Fitting a nanobody to a mixed surface on a lipoprotein

A protein surface that mixes charged and greasy side chains poses an awkward problem. Covering a hydrophobic group is usually favorable, but covering the charge next door strips away water that the binder must replace with a suitable partner. The target here, a lipoprotein or possibly one domain of it, has such a site: a strand with a glutamate beside an isoleucine, flanked by loops and a polar stretch of helix.

The target sequence is: MRVWLGASLMGLLAGCSLPTALAPGKPNVSEITSKTPKDYAQCVLPAWQRETSRTTQTDISNGYRITAPGSLASDEIVEVVKSKNGSLVSLYQGTPWAKSGSLKKVVQDCL

The starting nanobody is: DVQLQASGGGSVQAGGSLRLSCVASQNIDSFKTMGWYRQVPGSQRERVALIAGSVTDYAGSVEGRFTISRDNAKNSIYLQMNNLKPEDSAVYYCRALRGQEYWGQGTQVTVSS

Here is the predicted structure of the unmutated complex.
Amino acid sequence: MRVWLGASLMGLLAGCSLPTALAPGKPNVSEITSKTPKDYAQCVLPAWQRETSRTTQTDISNGYRITAPGSLASDEIVEVVKSKNGSLVSLYQGTPWAKSGSLKKVVQDCL
Amino acid sequence: DVQLQASGGGSVQAGGSLRLSCVASQNIDSFKTMGWYRQVPGSQRERVALIAGSVTDYAGSVEGRFTISRDNAKNSIYLQMNNLKPEDSAVYYCRALRGQEYWGQGTQVTVSS
């Protein structure tokens, strides 16, 4: 029963970025948009910062990660990456009891 | 209020084709995304195909076999399903996103071996 051990997760460092908390499990939102990753992130970042002022944006392979730090819950993370002639958007809200509906609404409204 | 009417389901033998249609009660240009989902009893709905403007995305299990398209003049999206397999049997739902999600009633697809 050797199941969850033995995997090295340290190789999942997002390109040249500092280590971040991994988001285990499936995204709460998985969508596409015709916006570029830059245009999409420019819509989300200020709106998330108005709700959670310590929200940050970091570069990742072919896109951006926007992180709203949690106080008692996991961070909420949206990633937008280039795909074909559009972008893929994934929202991770890892703490089910603390999921922000307003952060999710921003992610959907910016599509 | 947005209404979505899905149609085109039916029974077909493996290897066959079906074309699903979804007609919206409003201009489909107003939606952020539209798409098709499917559900087998006892399971969660799974994404099959999405369309946003000219951008499309497919679940890996249907890539190369299914094609989503849109016709703005008819306020419709379509799902062309080729080389159908028994595991494609499900209820197929049309979905549109604009501020909130809107769902059609669903249309049954049954693929026999």

All structures and outcomes here are computed rather than measured, with each mutation judged by how a model rates the predicted interface. Numbering runs sequentially along each chain and follows no antibody scheme. Each round mutates the working design, the best binder so far, in its binding loops, CDR1 to CDR3.

Q: Round 1 combines T33->V in CDR1 with L97->R in CDR3. What happens?

A: The variant is predicted to bind far worse. In the starting binder, T33 hydrogen bonds to target E31 and touches target I32, while L97 rests against target Q108. Valine lacks the hydroxyl and arginine adds a long, charged chain. The model cannot place this variant reliably, and either mutation could be responsible.

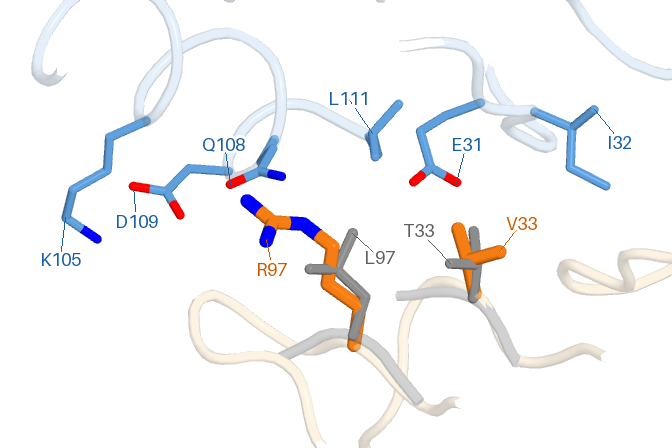
T33->V and L97->R are laid onto the earlier pose, with old side chains gray, new ones orange and target residues, including E31, I32 and Q108, blue. Here and below, any dashes link polar atoms that lie close in one sampled model; some don't hold up in repeat predictions, and the text doesn't count them.

Q: What does V55->L do in CDR2?

A: It is predicted to bind better, and L55 enters the working design. Valine lies against target I32, S34, N85 and G86. Leucine gives up target G86 and reaches target T33, so its extra length may cover the strand more fully. Elsewhere in the binder, Y37 gains a hydrogen bond to the backbone of target S30, E46 meets target K26, and E101 no longer sits near the like charge of target E31.

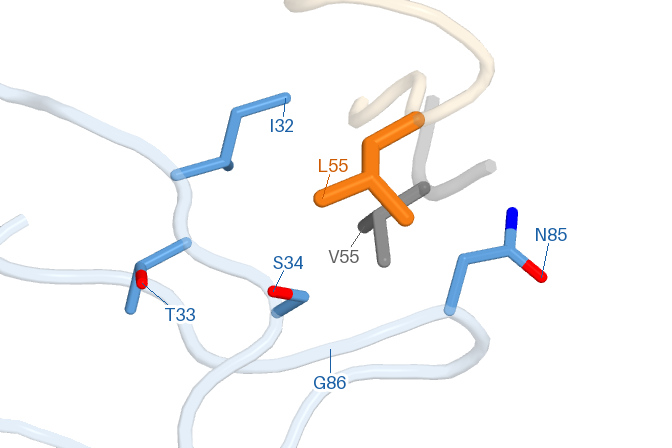
V55->L is shown with target I32, T33, S34, N85 and G86.

Q: How does L97->H fare in CDR3?

A: This design is predicted to bind worse. Histidine keeps leucine's contact with target Q108, reaches target E31 and hydrogen bonds to both. Those bonds may not repay the cost of taking a polar ring out of water, or the ring may simply fit less well.

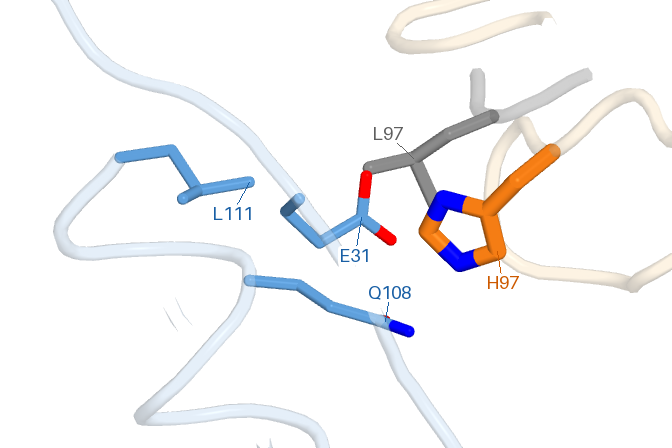
L97->H appears beside target E31, Q108 and L111.

Q: What follows from E101->Q, further along CDR3?

A: The nanobody is predicted to bind far worse. In the working design, E101 forms a salt bridge with target K104 on the helix, and with glutamine no dependable pose emerges. The two side chains are nearly the same size, which points to the lost negative charge as the cause.

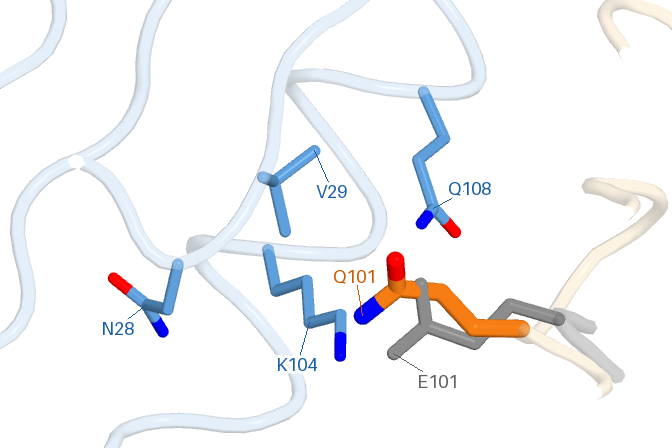
E101->Q is overlaid on the earlier pose near target V29, K104 and Q108.

Q: Round 5 makes L50->P in CDR2. What is the result?

A: The proline version is predicted to bind worse. Leucine spans target S30, E31 and I32, whereas proline touches only the last of these. The binder's A52 and L55 also lose contacts with the strand, and new hydrogen bonds elsewhere apparently do not compensate. Proline's short reach and constrained backbone could both contribute.

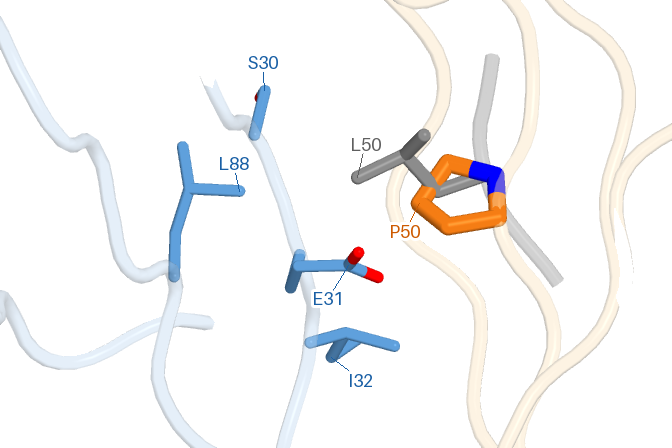
L50->P is drawn with target S30, E31, I32 and L88.

Q: And L55->T in CDR2?

A: It is predicted to bind worse. Threonine still touches target I32 and hydrogen bonds to the backbone of target N85, but loses leucine's packing on target T33 and S34. The contacts that binder Y37 and E46 gained in round 2 also disappear. Both valine and threonine trail leucine, suggesting that a short, beta-branched side chain suits this spot less well.

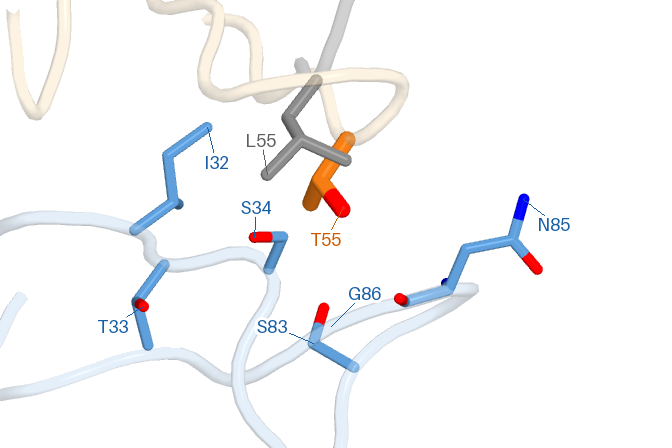
L55->T sits among target I32, T33, S34 and N85.

Q: What comes of pairing R95->S with E101->S in CDR3?

A: The pair is predicted to bind far worse. Binder R95 forms a salt bridge with target E31, as binder E101 does with target K104. Serine is short and neutral, and the variant has no trustworthy pose. Round 4 suggests that losing E101 could be enough, so the share due to R95->S is unknown.

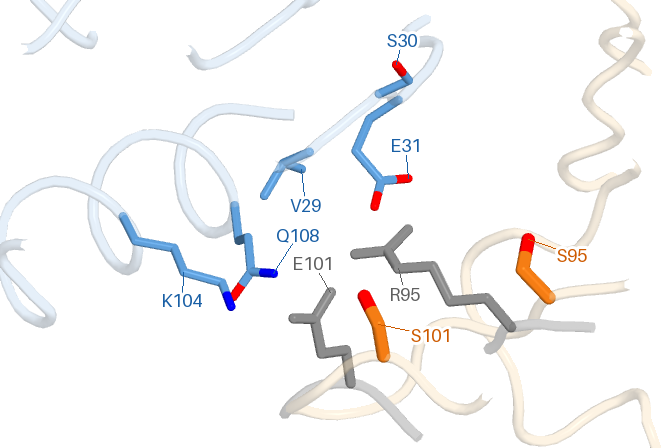
R95->S and E101->S are shown with target V29, E31, K104 and Q108.

Q: Round 8 tries L97->F in CDR3. How does it compare?

A: With phenylalanine, the design is predicted to bind worse. The ring keeps leucine's contact with target Q108 and adds one with target E31, while binder T33 stops packing against that glutamate. Taken with histidine, this hints that rings fit here less well than leucine does.

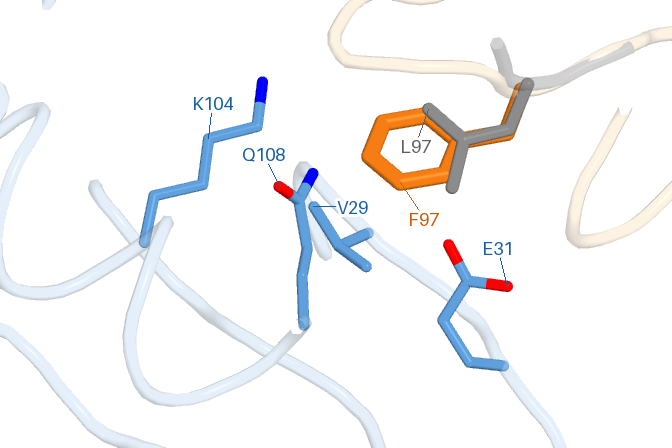
L97->F is seen in the new pose with target V29, E31, K104 and Q108.

Q: What about A52->I in CDR2?

A: The variant is predicted to bind worse. Both side chains touch target I32, but with isoleucine, the binder's T33, L50 and L55 each lose a contact along the strand. The extra bulk may nudge these neighbors away from the target.

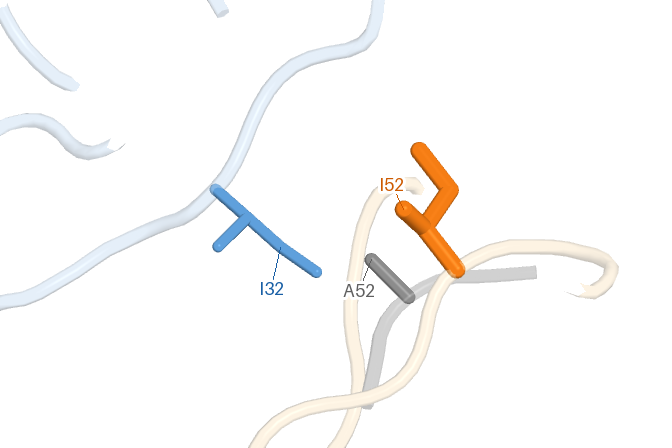
A52->I is shown next to target I32.

Q: Round 10 brings S54->D in CDR2 and Q100->K in CDR3. What is their effect?

A: The design is predicted to bind about as well as before, and neither mutation is kept. Neither position makes a consistent target contact before or after, so the new charges probably stay in water.

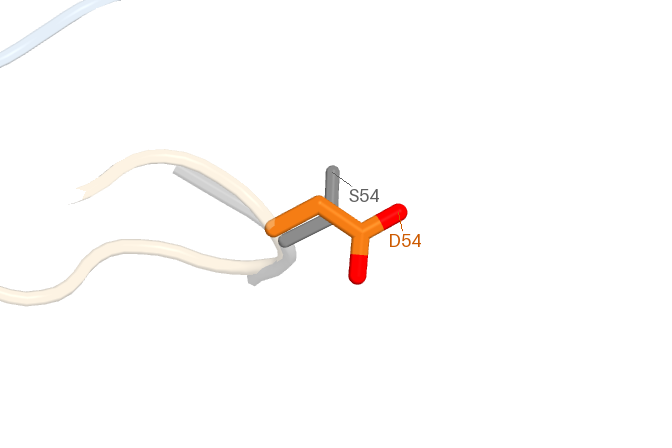
S54->D is shown with no target residue close enough to draw.

Q: How do L55->T in CDR2 and L97->Y in CDR3 behave together?

A: This combination is predicted to bind far worse. It replaces one leucine lying on the target strand and another against target Q108, and the model finds no convincing placement. L55->T was already a setback alone, and the larger drop suggests that tyrosine adds to it.

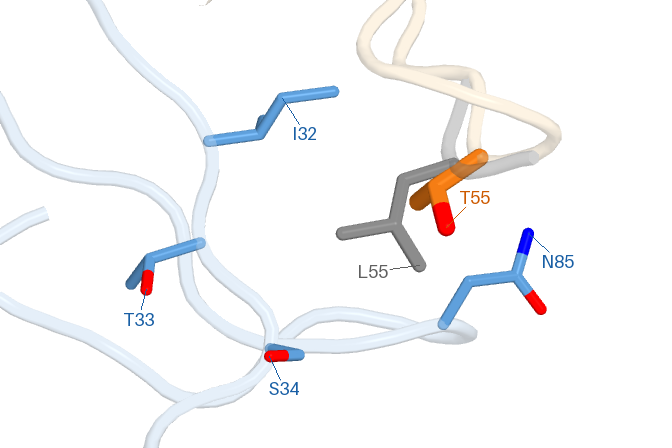
L55->T is laid onto the earlier pose beside target I32, T33, S34 and N85.

Q: What does R95->Y do in CDR3?

A: Predicted binding is about the same, so the working design keeps arginine. Tyrosine exchanges the salt bridge to target E31 for a hydrogen bond and packing against the same residue. A neutral partner can apparently serve this glutamate too.

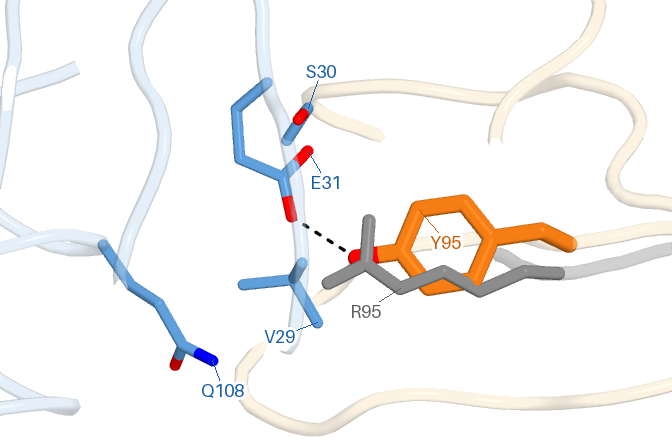
R95->Y appears with target V29, S30, E31 and Q108.

Q: Round 13 combines R95->Y with D57->N in CDR2. What happens?

A: The design is predicted to bind better, and both mutations are carried forward. Y95 again replaces the salt bridge with a hydrogen bond and packing on target E31, and now touches target V29 too. Binder K32 gains a hydrogen bond to the backbone of target Q108, and binder L97 reaches target E31.

Since R95->Y alone made little difference, D57->N appears to supply the gain, at least alongside tyrosine. Its contacts do not explain why, as aspartate and asparagine both lie against target I32. A neutral amide may be cheaper to hold beside that greasy side chain.

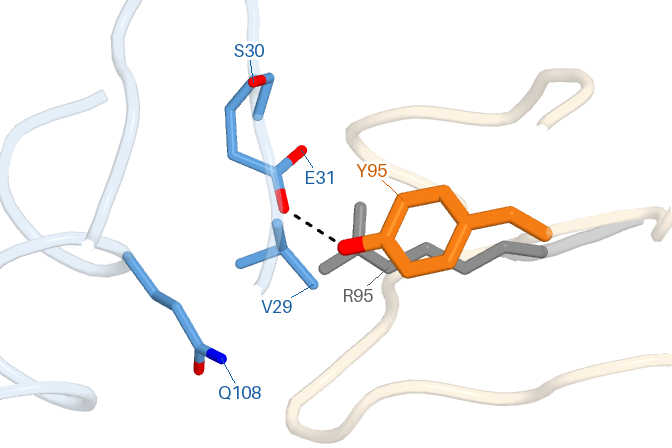
R95->Y is drawn beside target V29, S30, E31 and Q108.

Q: Where do L50->Q in CDR2 and L97->Y in CDR3 lead?

A: The result is predicted to bind far worse. Glutamine trades leucine's packing on target S30 and I32 for hydrogen bonds to their backbones, and also bonds to target E31. Tyrosine stays on target Q108, leaves target E31 and bonds to target D109. Meanwhile, binder T33 loses its hydrogen bond to target E31. The new polar contacts seem a poor exchange, though the two mutations cannot be separated.

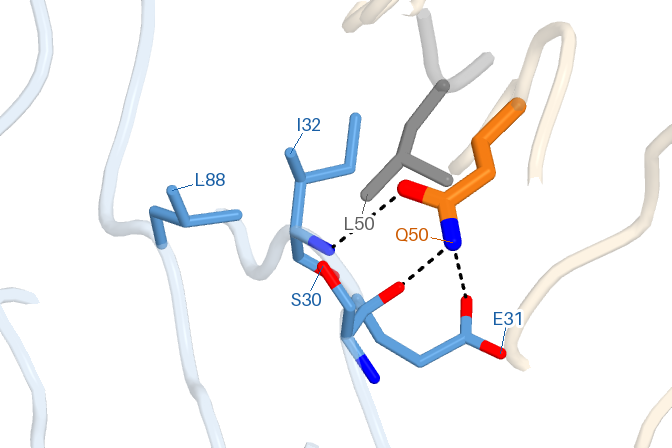
L50->Q is shown with target S30, E31, I32 and L88.

Q: What is the effect of L50->A with L55->K, both in CDR2?

A: This variant is predicted to bind far worse. Together the leucines cover the target strand from S30 to S34, and without them the pose is uncertain. Shrinking one and charging the other probably removes much of that hydrophobic cover.

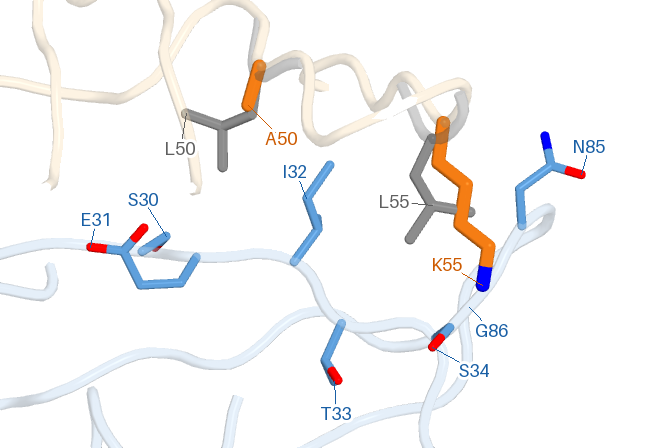
L50->A and L55->K are overlaid on the earlier pose along target S30 to S34.

Q: Round 16 makes Y95->K in CDR3. How does it fare?

A: The lysine version is predicted to bind better and becomes the working design. Tyrosine's packing and hydrogen bond give way to a salt bridge with target E31. Binder E101 gains a hydrogen bond to target Q108, and binder K32 shifts from that residue to target L111. Charge alone is unlikely to explain this, since arginine only matched tyrosine. Lysine's slimmer shape may help, although arginine was never tried alongside N57.

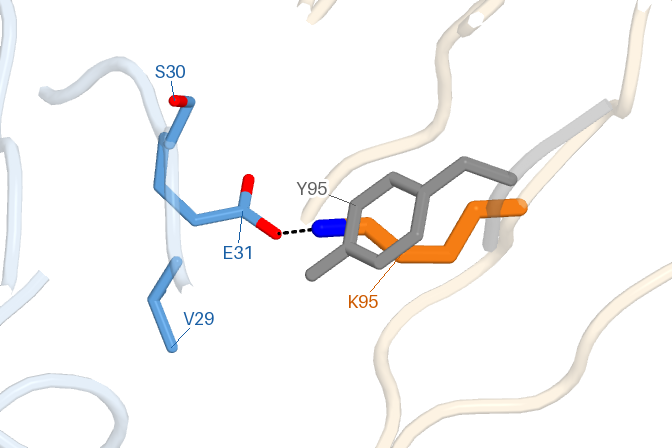
Y95->K appears beside target V29, S30 and E31.

Q: What do K95->H and E101->Q do together in CDR3?

A: The nanobody is predicted to bind far worse. Histidine touches and hydrogen bonds to target E31, and glutamine hydrogen bonds to target K104, so the partners remain while both salt bridges vanish. E101->Q was very costly alone, which leaves histidine's part unclear.

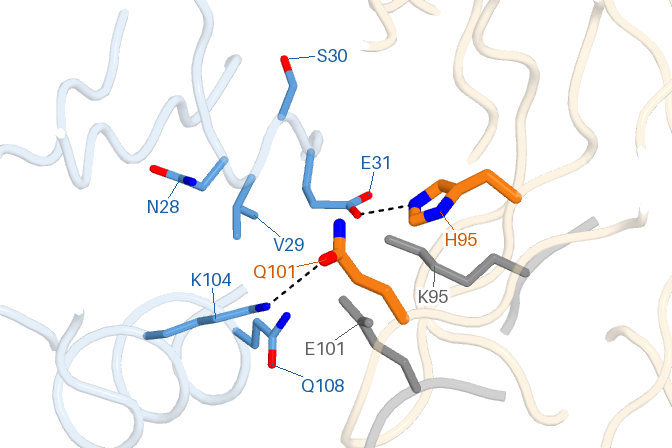
K95->H and E101->Q are shown with target V29, E31, K104 and Q108.

The best design overall comes from round 16. It carries V55->L, D57->N and R95->K, has a confidently modelled interface and is predicted to bind far better than the start.

Its sequence is: DVQLQASGGGSVQAGGSLRLSCVASQNIDSFKTMGWYRQVPGSQRERVALIAGSLTNYAGSVEGRFTISRDNAKNSIYLQMNNLKPEDSAVYYCKALRGQEYWGQGTQVTVSS

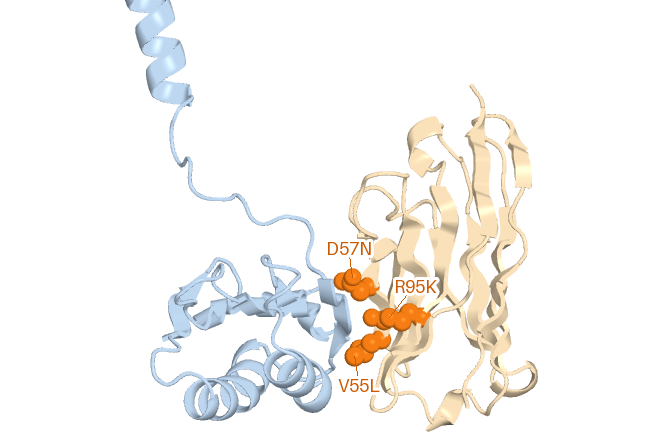
The final complex has the target in pale blue and the binder in pale orange, with side chains changed from the start as orange spheres.

Along the target's strand, the predictions favor a closely fitted hydrophobic cover. That means binder L50 over target E31 and I32, and binder L55 against target T33, S34 and N85. Beside target I32, they prefer a small alanine at binder position 52 and a neutral asparagine at 57. The framework adds contacts with target K26 and S30, though no mutation tests them.

Around that cover, the predictions favor partners for the target's charges. Target E31 is met by a lysine at binder position 95, supported by a hydrogen bond from binder T33. Target K104 pairs with a glutamate at binder position 101, and a leucine at 97 rests between target E31 and Q108. The changes to avoid are neutralizing 101, adding bulk at 52, putting rings at 97, and making 50 or 55 shorter or more polar, even when the swap brings new hydrogen bonds.